# Substitutions in a nanobody against ribosomal protein bS20

The target is small ribosomal subunit protein bS20 from Myxococcia: MAHHKQAEKRNRQSQRRALRNKSVRTGVRTAIKKLRQALARAKPEEVQGLLRQAIRMLDRAHSKGVLTRRAASRRISQVARAAAAATRAKS

The starting nanobody, numbered sequentially like the target: DVQLVESGGGLVQPGGSLRLSCAASESISGILLLAWYRQGPGEQRELVAVITSSGLTDYADSVKGRFTISRDNAKNMVYLLMSNLRPEDTAVYYCNRDLFGPWGQGTQVTVSS

Structure prediction before any mutation:
């Protein structure tokens, strides 16, 4: 009886954490997708705001433990280099 | 608006070290991305290093293992520690936020014997 209640509590906490982690991952993927689309369309006025959002989502994902430092750094590298290259070509 | 002012450049011999500083006019704790760029003679501005508000970093391949970016939110400072400097590191170095202008005057680094 008591052991099953502890297992049920841990299961509910794990389910809540999984849903929040999925939402965070989805937010990261969406932010990166929007940035890549703006870069592909060569719309530099959109890139700054979309880059800030992508970096915000990646930084939060790492801080919340959803992404490892290595995974977050790799994605930050990808989006920062792409945005910098696009800004350099346009200026 | 945050103003970022670069300093710490100079003349250094190959293999030498130099630390660049970037002083912010306001708190940087809320700035998501801080970066160092450089522009060599006749070249386009190149992203050198970035650091996020949580401390995640990335570097250009040409400087990995030699350069270290850091931030001190308490002092509103960003640093670029440059080690094992090479003549090709000769450039004006710029500090910036979120990978976009406006750009300051920068600080000149010259690596020559």
């Amino acid at each position: 009886m008591a052991h099953h209640k502890q297992a049920e509590k841990r299961n509910r906490q794990s389910q809540r954490r999984a849903l929040r982690n999925k939402s965070v991952r989805t937010g990261v993927r969406t932010a990166i997708k929007k940035l890549r689309q703006a870069l592909a369309r060569a719309k530099p006025e959109e890139v700054q705001g979309l880059l800030r959002q992508a970096i915000r989502m990646l930084d939060r994902a790492h801080s919340k433990g959803v992404l490892t430092r290595r995974a977050a750094s790799r994605r930050i590298s990808q989006v920062a280099r792409a945005a910098a290259a696009a800004t350099r070509a346009k200026s | 608006d945050v103003q970022l002012v670069e300093s710490g450049g100079g003349l250094v011999q190959p293999g030498g070290s130099l630390r660049l500083s970037c002083a912010a006019s306001e708190s940087i704790s809320g700035i998501l991305l801080l970066a160092w760029y450089r522009q060599g003679p006749g070249e386009q501005r190149e992203l050198v290093a970035v650091i996020t508000s949580s401390g995640l970093t990335d570097y250009a391949d040409s400087v990995k293992g030699r350069f270290t970016i850091s931030r001190d939110n308490a002092k509103n400072m960003v640093y670029l520690l440059m080690s094992n400097l090479r003549p090709e590191d000769t450039a004006v170095y710029y500090c910036n936020r979120d990978l976009f202008g406006p750009w300051g005057q920068g600080t000149q680094v010259t690596v020559s014997s």

All structures and effects here are model predictions, untested by experiment.

## Leu32→Asp + Asp98→Phe + Leu99→Ile

Is Leu32→Asp + Asp98→Phe + Leu99→Ile predicted to improve or worsen binding? Neither; it looks neutral.

In CDR1, Asp32 forms salt bridges with target Arg52 and Arg56, which leucine only packed against. In CDR3, Phe98 gives up a salt bridge to target Arg52 but reaches Gln48, while Ile99 stays on target Leu51. Gains and losses may cancel. The starting design remains the parent, the best design so far, on which the next mutant is built.

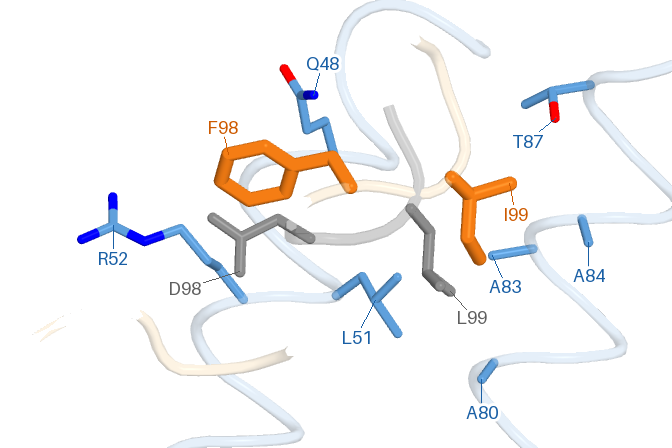
Leu99→Ile and Asp98→Phe near target Gln48, Leu51 and Arg52, with old side chains gray, new ones orange and target residues blue. These views use one predicted model apiece and draw its polar contacts as dashes; only those that persist from model to model count as bonds in the text.

## Asp58→Asn + Asp98→Phe + Phe100→Arg

What does Asp58→Asn + Asp98→Phe + Phe100→Arg do to predicted affinity? It raises it.

The binder shifts, and Phe98 settles against target Leu51, Arg52 and Ile55, a largely nonpolar patch that plausibly suits a ring. In CDR2, Asn58 rests on target Ile76, abandoning aspartate's bonds to Ser77 and Arg81. Arg100 leaves phenylalanine's packing site for a position near target Arg52 and Arg56, where like charges offer no obvious benefit. No substitution can be credited alone, but together they make the new parent.

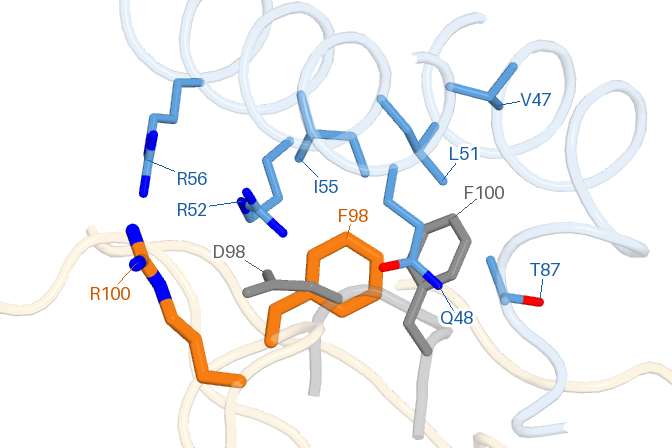
Asp98→Phe and Phe100→Arg near target Leu51, Arg52, Ile55 and Arg56.

## Leu33→Gln + Thr52→Asn + Ser54→His

How would you describe the predicted impact of Leu33→Gln + Thr52→Asn + Ser54→His? Strongly negative, most likely.

The mutant has no reliable placement on the target. In the parent, Leu33 lies against target Arg52, Ile55 and Arg56, while Thr52 and Ser54 hydrogen-bond to target Asp59. Glutamine may be too polar for the first site, and larger side chains may disrupt the second.

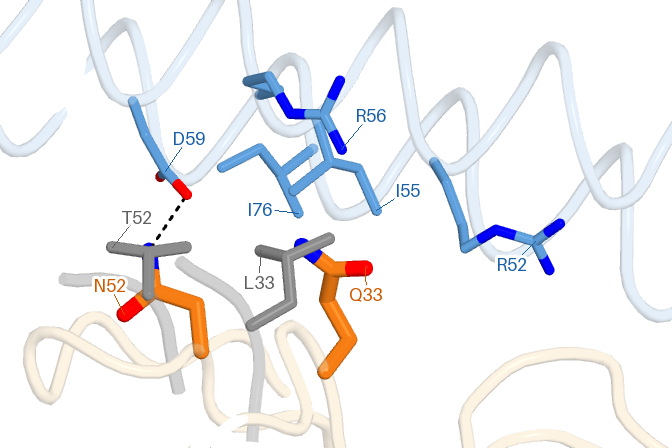
Leu33→Gln and Thr52→Asn near target Ile55, Arg56 and Asp59.

## Leu99→Val + Arg100→Val

Does Leu99→Val + Arg100→Val hurt predicted binding? Yes, severely.

The parent's Leu99 touches target Gln48, Arg52 and Thr87, and shorter valine may not fill that space. Removing Arg100 should ease charge repulsion, yet no dependable binding mode emerges.

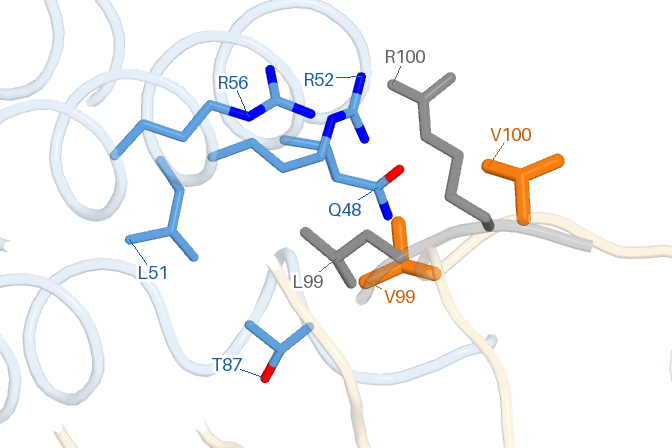
Leu99→Val and Arg100→Val, laid onto the parent's pose, near target Gln48, Arg52 and Thr87.

## Ser54→Phe + Arg100→Ser

True or false: relative to the parent, Ser54→Phe + Arg100→Ser is expected to favor binding. False; it would strongly disfavor it.

Phenylalanine lacks the hydroxyl with which Ser54 hydrogen-bonds to target Asp59 and His62. That could explain the uncertain docking, although Arg100 also disappears again.

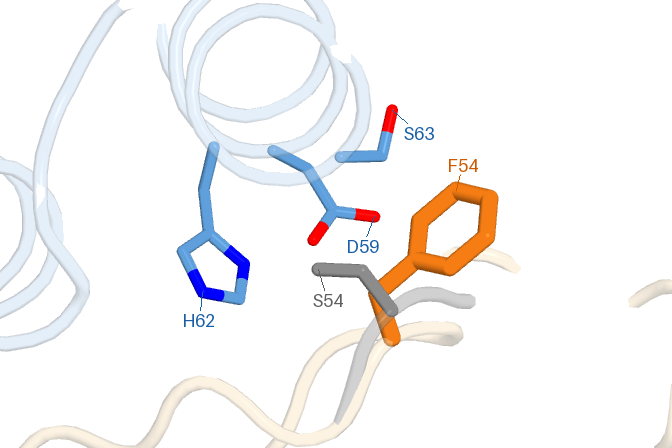
Ser54→Phe beside target Asp59, His62 and Ser63.

## Ser54→Asn + Arg100→Tyr

Can you tell whether Ser54→Asn + Arg100→Tyr improves or worsens predicted binding? It worsens it greatly.

Asparagine can hydrogen-bond, but this mutant also fails to settle on the target. Serine's small size may matter beside target Asp59, or Arg100 may contribute something its contacts do not reveal.

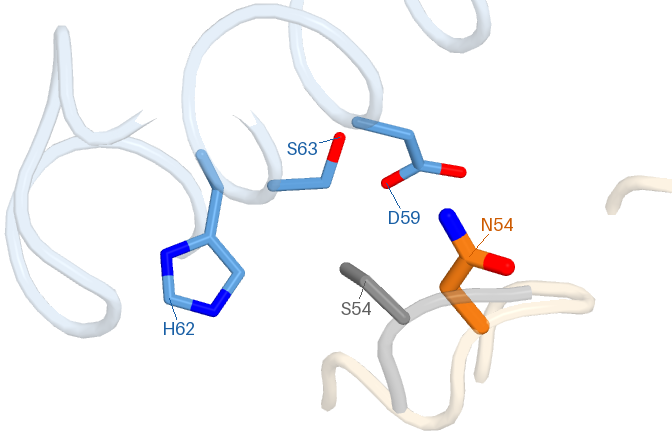
Ser54→Asn beside target Asp59, His62 and Ser63.

## Gly55→Asp + Leu56→Phe

What does Gly55→Asp + Leu56→Phe do to modelled affinity? It lowers it sharply.

The parent's Gly55 backbone hydrogen-bonds to target Arg69, and Leu56 fits among target His62, Arg69 and Ile76. Aspartate might seem a natural partner for arginine, but no credible complex results. The ring may fit poorly, or aspartate may disturb the CDR2 turn.

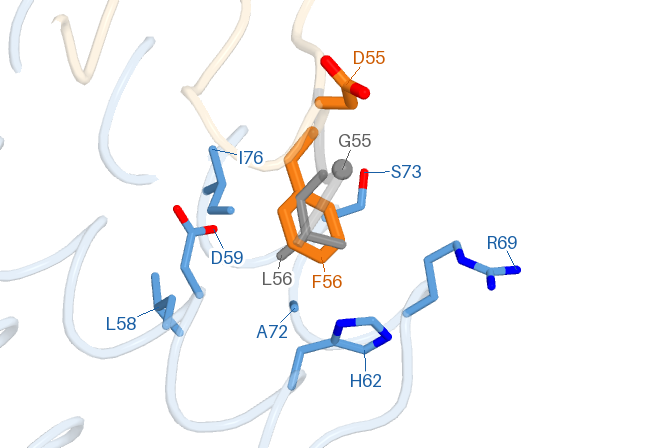
Gly55→Asp and Leu56→Phe near target His62, Arg69 and Ile76.

## Thr52→Ala + Asn58→Tyr

What impact is Thr52→Ala + Asn58→Tyr expected to have on binding? A negative one, most likely.

Tyr58 extends beyond target Ile76 to Ser77 and Ala80. Ala52 still touches target Asp59 but cannot make threonine's hydrogen bond, and the binder's Ser54 loses its bond to target His62. The wider packing apparently does not repay these polar losses.

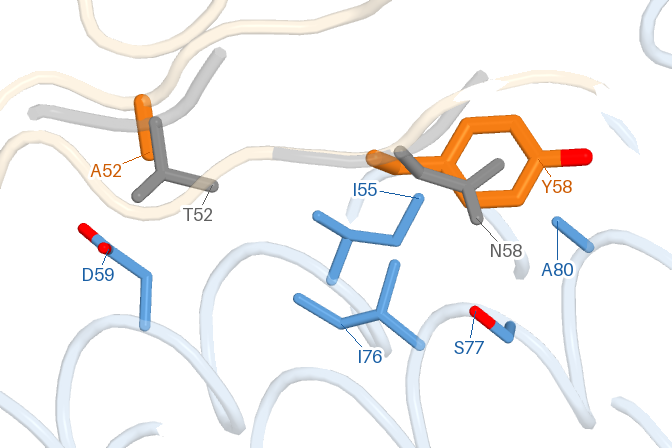
Asn58→Tyr and Thr52→Ala near target Asp59, Ile76, Ser77 and Ala80.

## Leu32→Asp + Ser53→Ile

Is Leu32→Asp + Ser53→Ile predicted to hurt binding? No, it helps.

Asp32 keeps leucine's contact with target Arg56 and adds a salt bridge, a sensible match for this basic surface. Ile53 only grazes target Asp59, so serine's hydrogen bond there seems dispensable. The binder's Asn58 also gains contact with target Ser77. Both substitutions pass into the new parent.

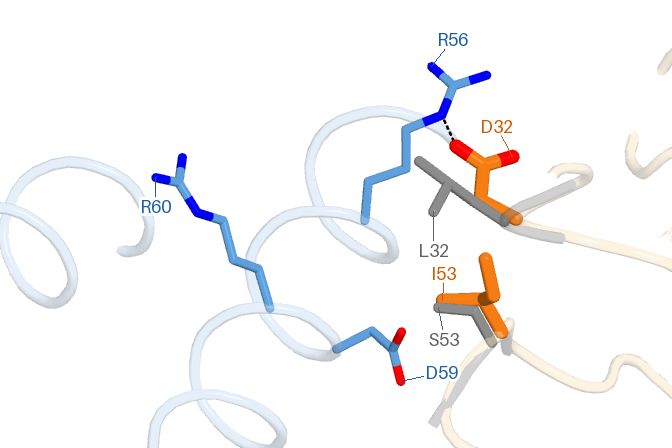
Leu32→Asp and Ser53→Ile near target Arg56, Asp59 and Arg60.

## Leu33→Phe + Leu99→Ile + Arg100→Met

True or false: Leu33→Phe + Leu99→Ile + Arg100→Met would improve on the parent's predicted binding. False; it would weaken it considerably.

The binder moves, with Ile99 and Met100 both bonding through the backbone to target Gln48 and touching Thr87. Phe33 keeps target Ile55 but loses Arg52. Elsewhere, Leu56 and Asn58 leave target Ile76, and Phe98 leaves target Leu51. Those nonpolar contacts may be worth more than the new ones.

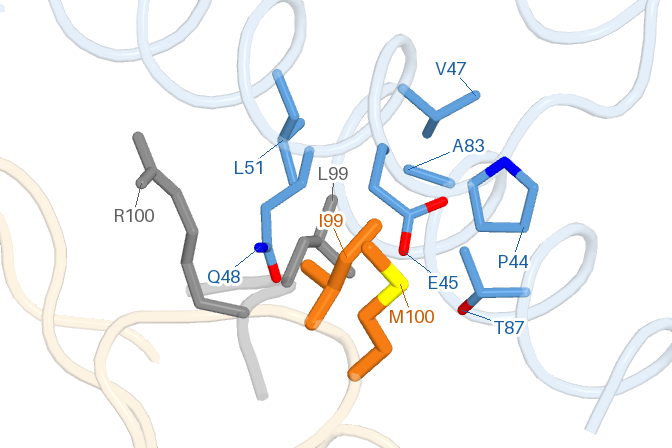
Leu99→Ile and Arg100→Met near target Pro44, Gln48 and Thr87, with the parent laid onto the new pose.

## Asp32→Glu + Phe98→Pro + Leu99→Ser

Does Asp32→Glu + Phe98→Pro + Leu99→Ser improve or worsen computed binding? It worsens it substantially.

Glu32 preserves the salt bridge to target Arg56, so suspicion falls on CDR3. Pro98 touches target Ala80 instead of covering Leu51, Arg52 and Ile55. Ser99 replaces leucine's broad packing with backbone hydrogen bonding to target Gln48. Too little nonpolar surface probably remains buried.

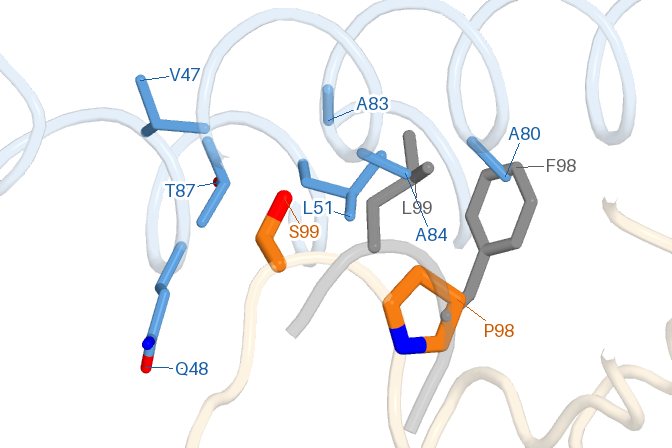
Leu99→Ser and Phe98→Pro near target Gln48, Leu51 and Ala80, with the parent laid onto the new pose.

## Ser54→Arg + Asn58→Tyr + Arg100→Phe

What happens to predicted affinity with Ser54→Arg + Asn58→Tyr + Arg100→Phe? It falls.

Arg54 hydrogen-bonds to target Ser63 but merely leans on Asp59, giving up serine's bonds to Asp59 and His62. Tyr58 trades target Ile76 for Ala80, and Phe100 finds no lasting partner. Bulk again seems a poor exchange for serine's hydrogen bonds.

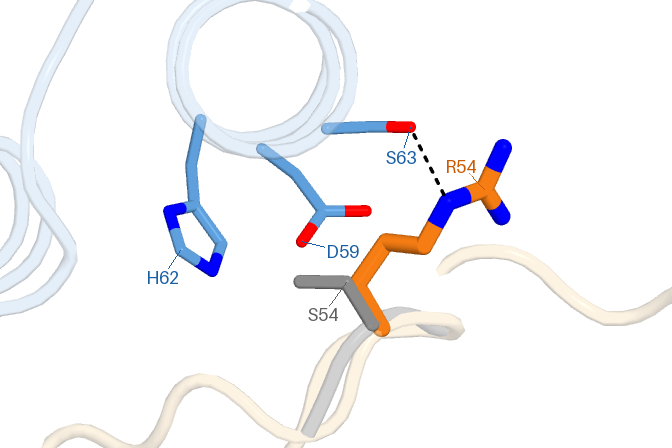
Ser54→Arg beside target Asp59, His62 and Ser63.

## Thr52→Ser + Leu56→Lys + Asn58→Asp

How would you describe the modelled effect of Thr52→Ser + Leu56→Lys + Asn58→Asp? Very negative, most likely.

No trustworthy arrangement is found. Serine keeps the hydroxyl that Thr52 offers target Asp59, but lysine brings positive charge next to target Arg69, and Asp58 puts a charge where asparagine meets target Ile76 and Ser77. Charges may be unwelcome around that isoleucine.

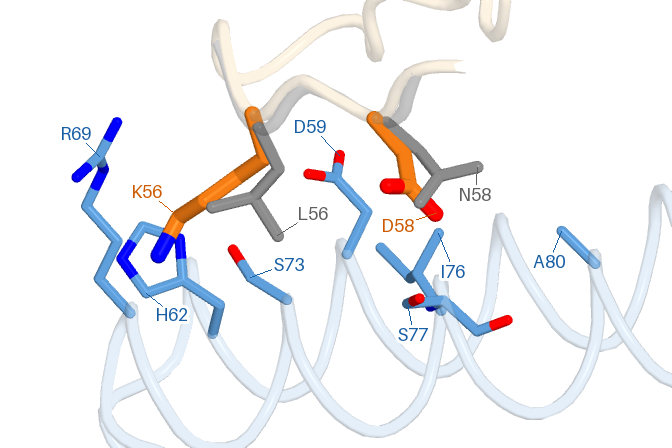
Leu56→Lys and Asn58→Asp, laid onto the parent's pose, near target Arg69, Ile76 and Ser77.

## Thr52→Met + Ser54→Ile

Would Thr52→Met + Ser54→Ile harm predicted binding? Yes, badly.

Both hydroxyls that hydrogen-bond to target Asp59 give way to larger, nonpolar groups, and the binder's position becomes uncertain. Covering a carboxylate without supplying hydrogen-bond partners is generally costly, which probably applies here.

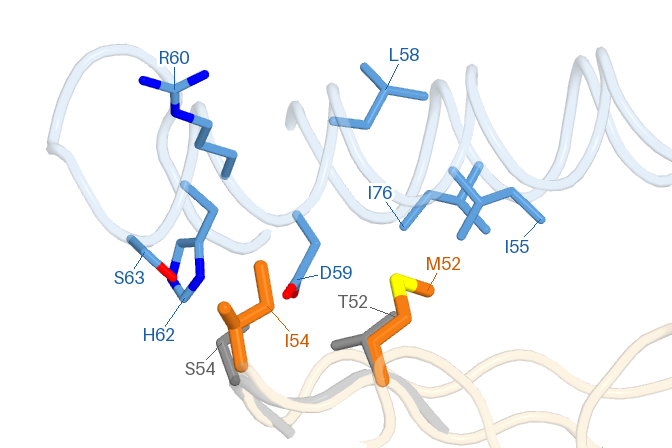
Ser54→Ile and Thr52→Met, laid onto the parent's pose, around target Asp59 and His62.

## Gly55→Pro + Leu99→Ile

True or false: compared with the parent, Gly55→Pro + Leu99→Ile is predicted to favor binding. True.

Pro55 makes a backbone hydrogen bond to target Arg69, which glycine does not hold steadily in this parent, and may stiffen the turn. Ile99 retains only target Gln48 among leucine's partners. Meanwhile, Asp32 adds a salt bridge to target Arg52, and Ser54 gains a bond to target Ser63 while losing its backbone bond to Asp59. Neither substitution is tested alone, and both enter the new parent.

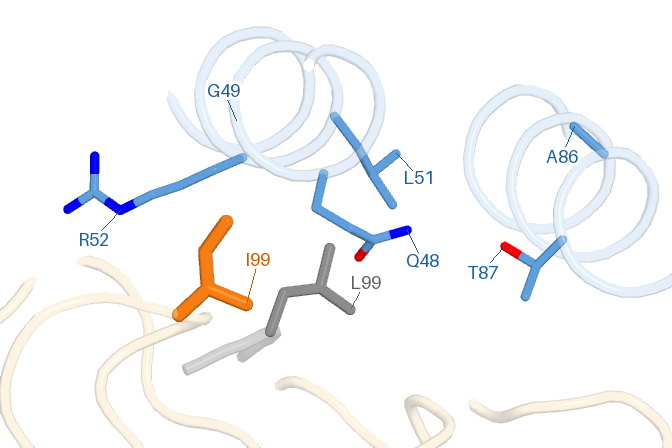
Leu99→Ile near target Gln48, Leu51, Arg52 and Thr87.

## Asp32→Ser + Asn58→Glu + Arg100→Lys

Is binding expected to improve or worsen with Asp32→Ser + Asn58→Glu + Arg100→Lys? It should worsen.

Glu58 adds a hydrogen bond to target Ser77, but Ser32 forfeits the salt bridges to target Arg52 and Arg56, plausibly the larger effect. Lys100 keeps a positive charge near target Arg52 without arginine's packing against it.

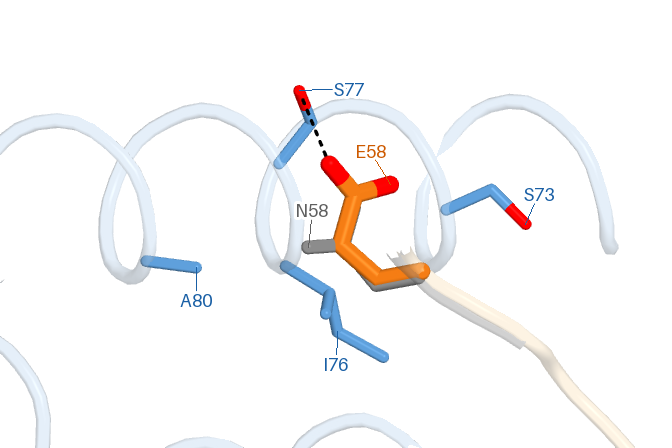
Asn58→Glu near target Ile76, Ser77 and Ala80.

## Leu33→Ala + Phe98→Trp

What does Leu33→Ala + Phe98→Trp do to computed affinity? It lowers it drastically.

In the parent, both residues cover target Arg52 and Ile55. The mutant sits differently, with Ala33 just brushing target Ile55 and Trp98 hardly reaching target Gln48. Shrinking one side chain while enlarging its neighbor evidently fails to preserve the fit.

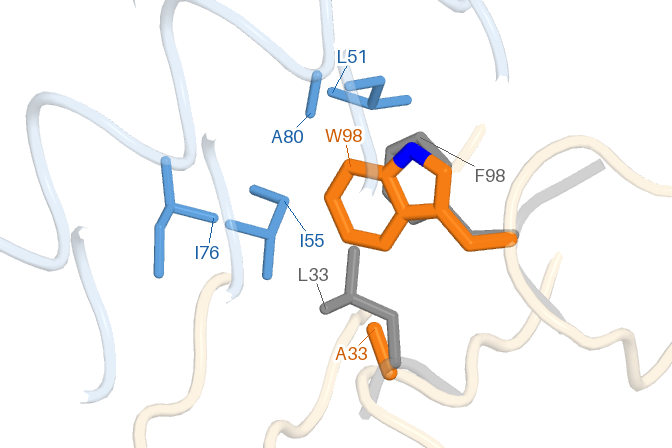
Phe98→Trp and Leu33→Ala near target Leu51 and Ile55, with the parent laid onto the new pose.

## Leu56→Arg + Phe98→Leu

How would you rate the predicted impact of Leu56→Arg + Phe98→Leu? Strongly negative, in all likelihood.

The mutant finds no convincing binding mode. Arginine brings charge into leucine's niche among target His62, Arg69 and Ile76, while Leu98 may cover target Leu51, Arg52 and Ile55 less fully than the ring. Either could be responsible.

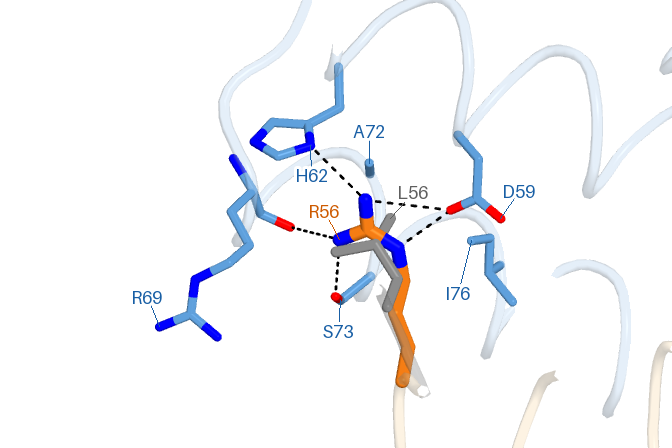
Leu56→Arg near target His62, Arg69 and Ile76.

## What the predictions favor against bS20

The best design carries Leu32→Asp, Ser53→Ile, Gly55→Pro, Asp58→Asn, Asp98→Phe, Leu99→Ile and Phe100→Arg. Its interface is modelled with confidence, and its predicted binding is far better than the starting design's.

Its sequence is: DVQLVESGGGLVQPGGSLRLSCAASESISGIDLLAWYRQGPGEQRELVAVITISPLTNYADSVKGRFTISRDNAKNMVYLLMSNLRPEDTAVYYCNRFIRGPWGQGTQVTVSS

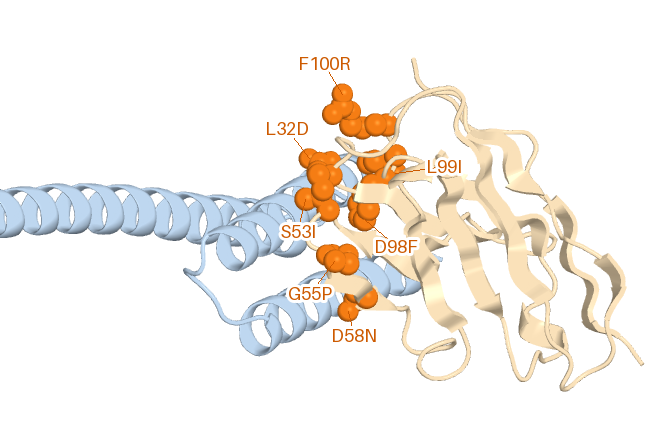
The final complex, with the target pale blue, the binder pale orange and side chains that differ from the start as orange spheres.

Because substitutions always come in groups, each preference is an inference. The predictions favor an acid at binder position 32, facing target Arg52 and Arg56, with Leu33 and Phe98 covering the patch around target Leu51 and Ile55. Ile99 supplies a nonpolar contact with target Gln48. Arg100 appears best retained, since every mutant replacing it fares worse, though its contacts do not explain why.

In CDR2, they favor small hydroxyl-bearing side chains, Thr52 and Ser54, at target Asp59, while position 53 tolerates isoleucine. Pro55 suits the turn by target Arg69, and Leu56 and neutral Asn58 cover target Ile76. The framework's Asp61 adds a salt bridge to target Arg81.

The changes to avoid, on these predictions, are bulk or lost hydroxyls at binder positions 52 and 54, positive charge or a ring at 56, resized side chains at 33 and 98, and new contacts gained at the expense of those with target Leu51, Ile55, Asp59 and Ile76.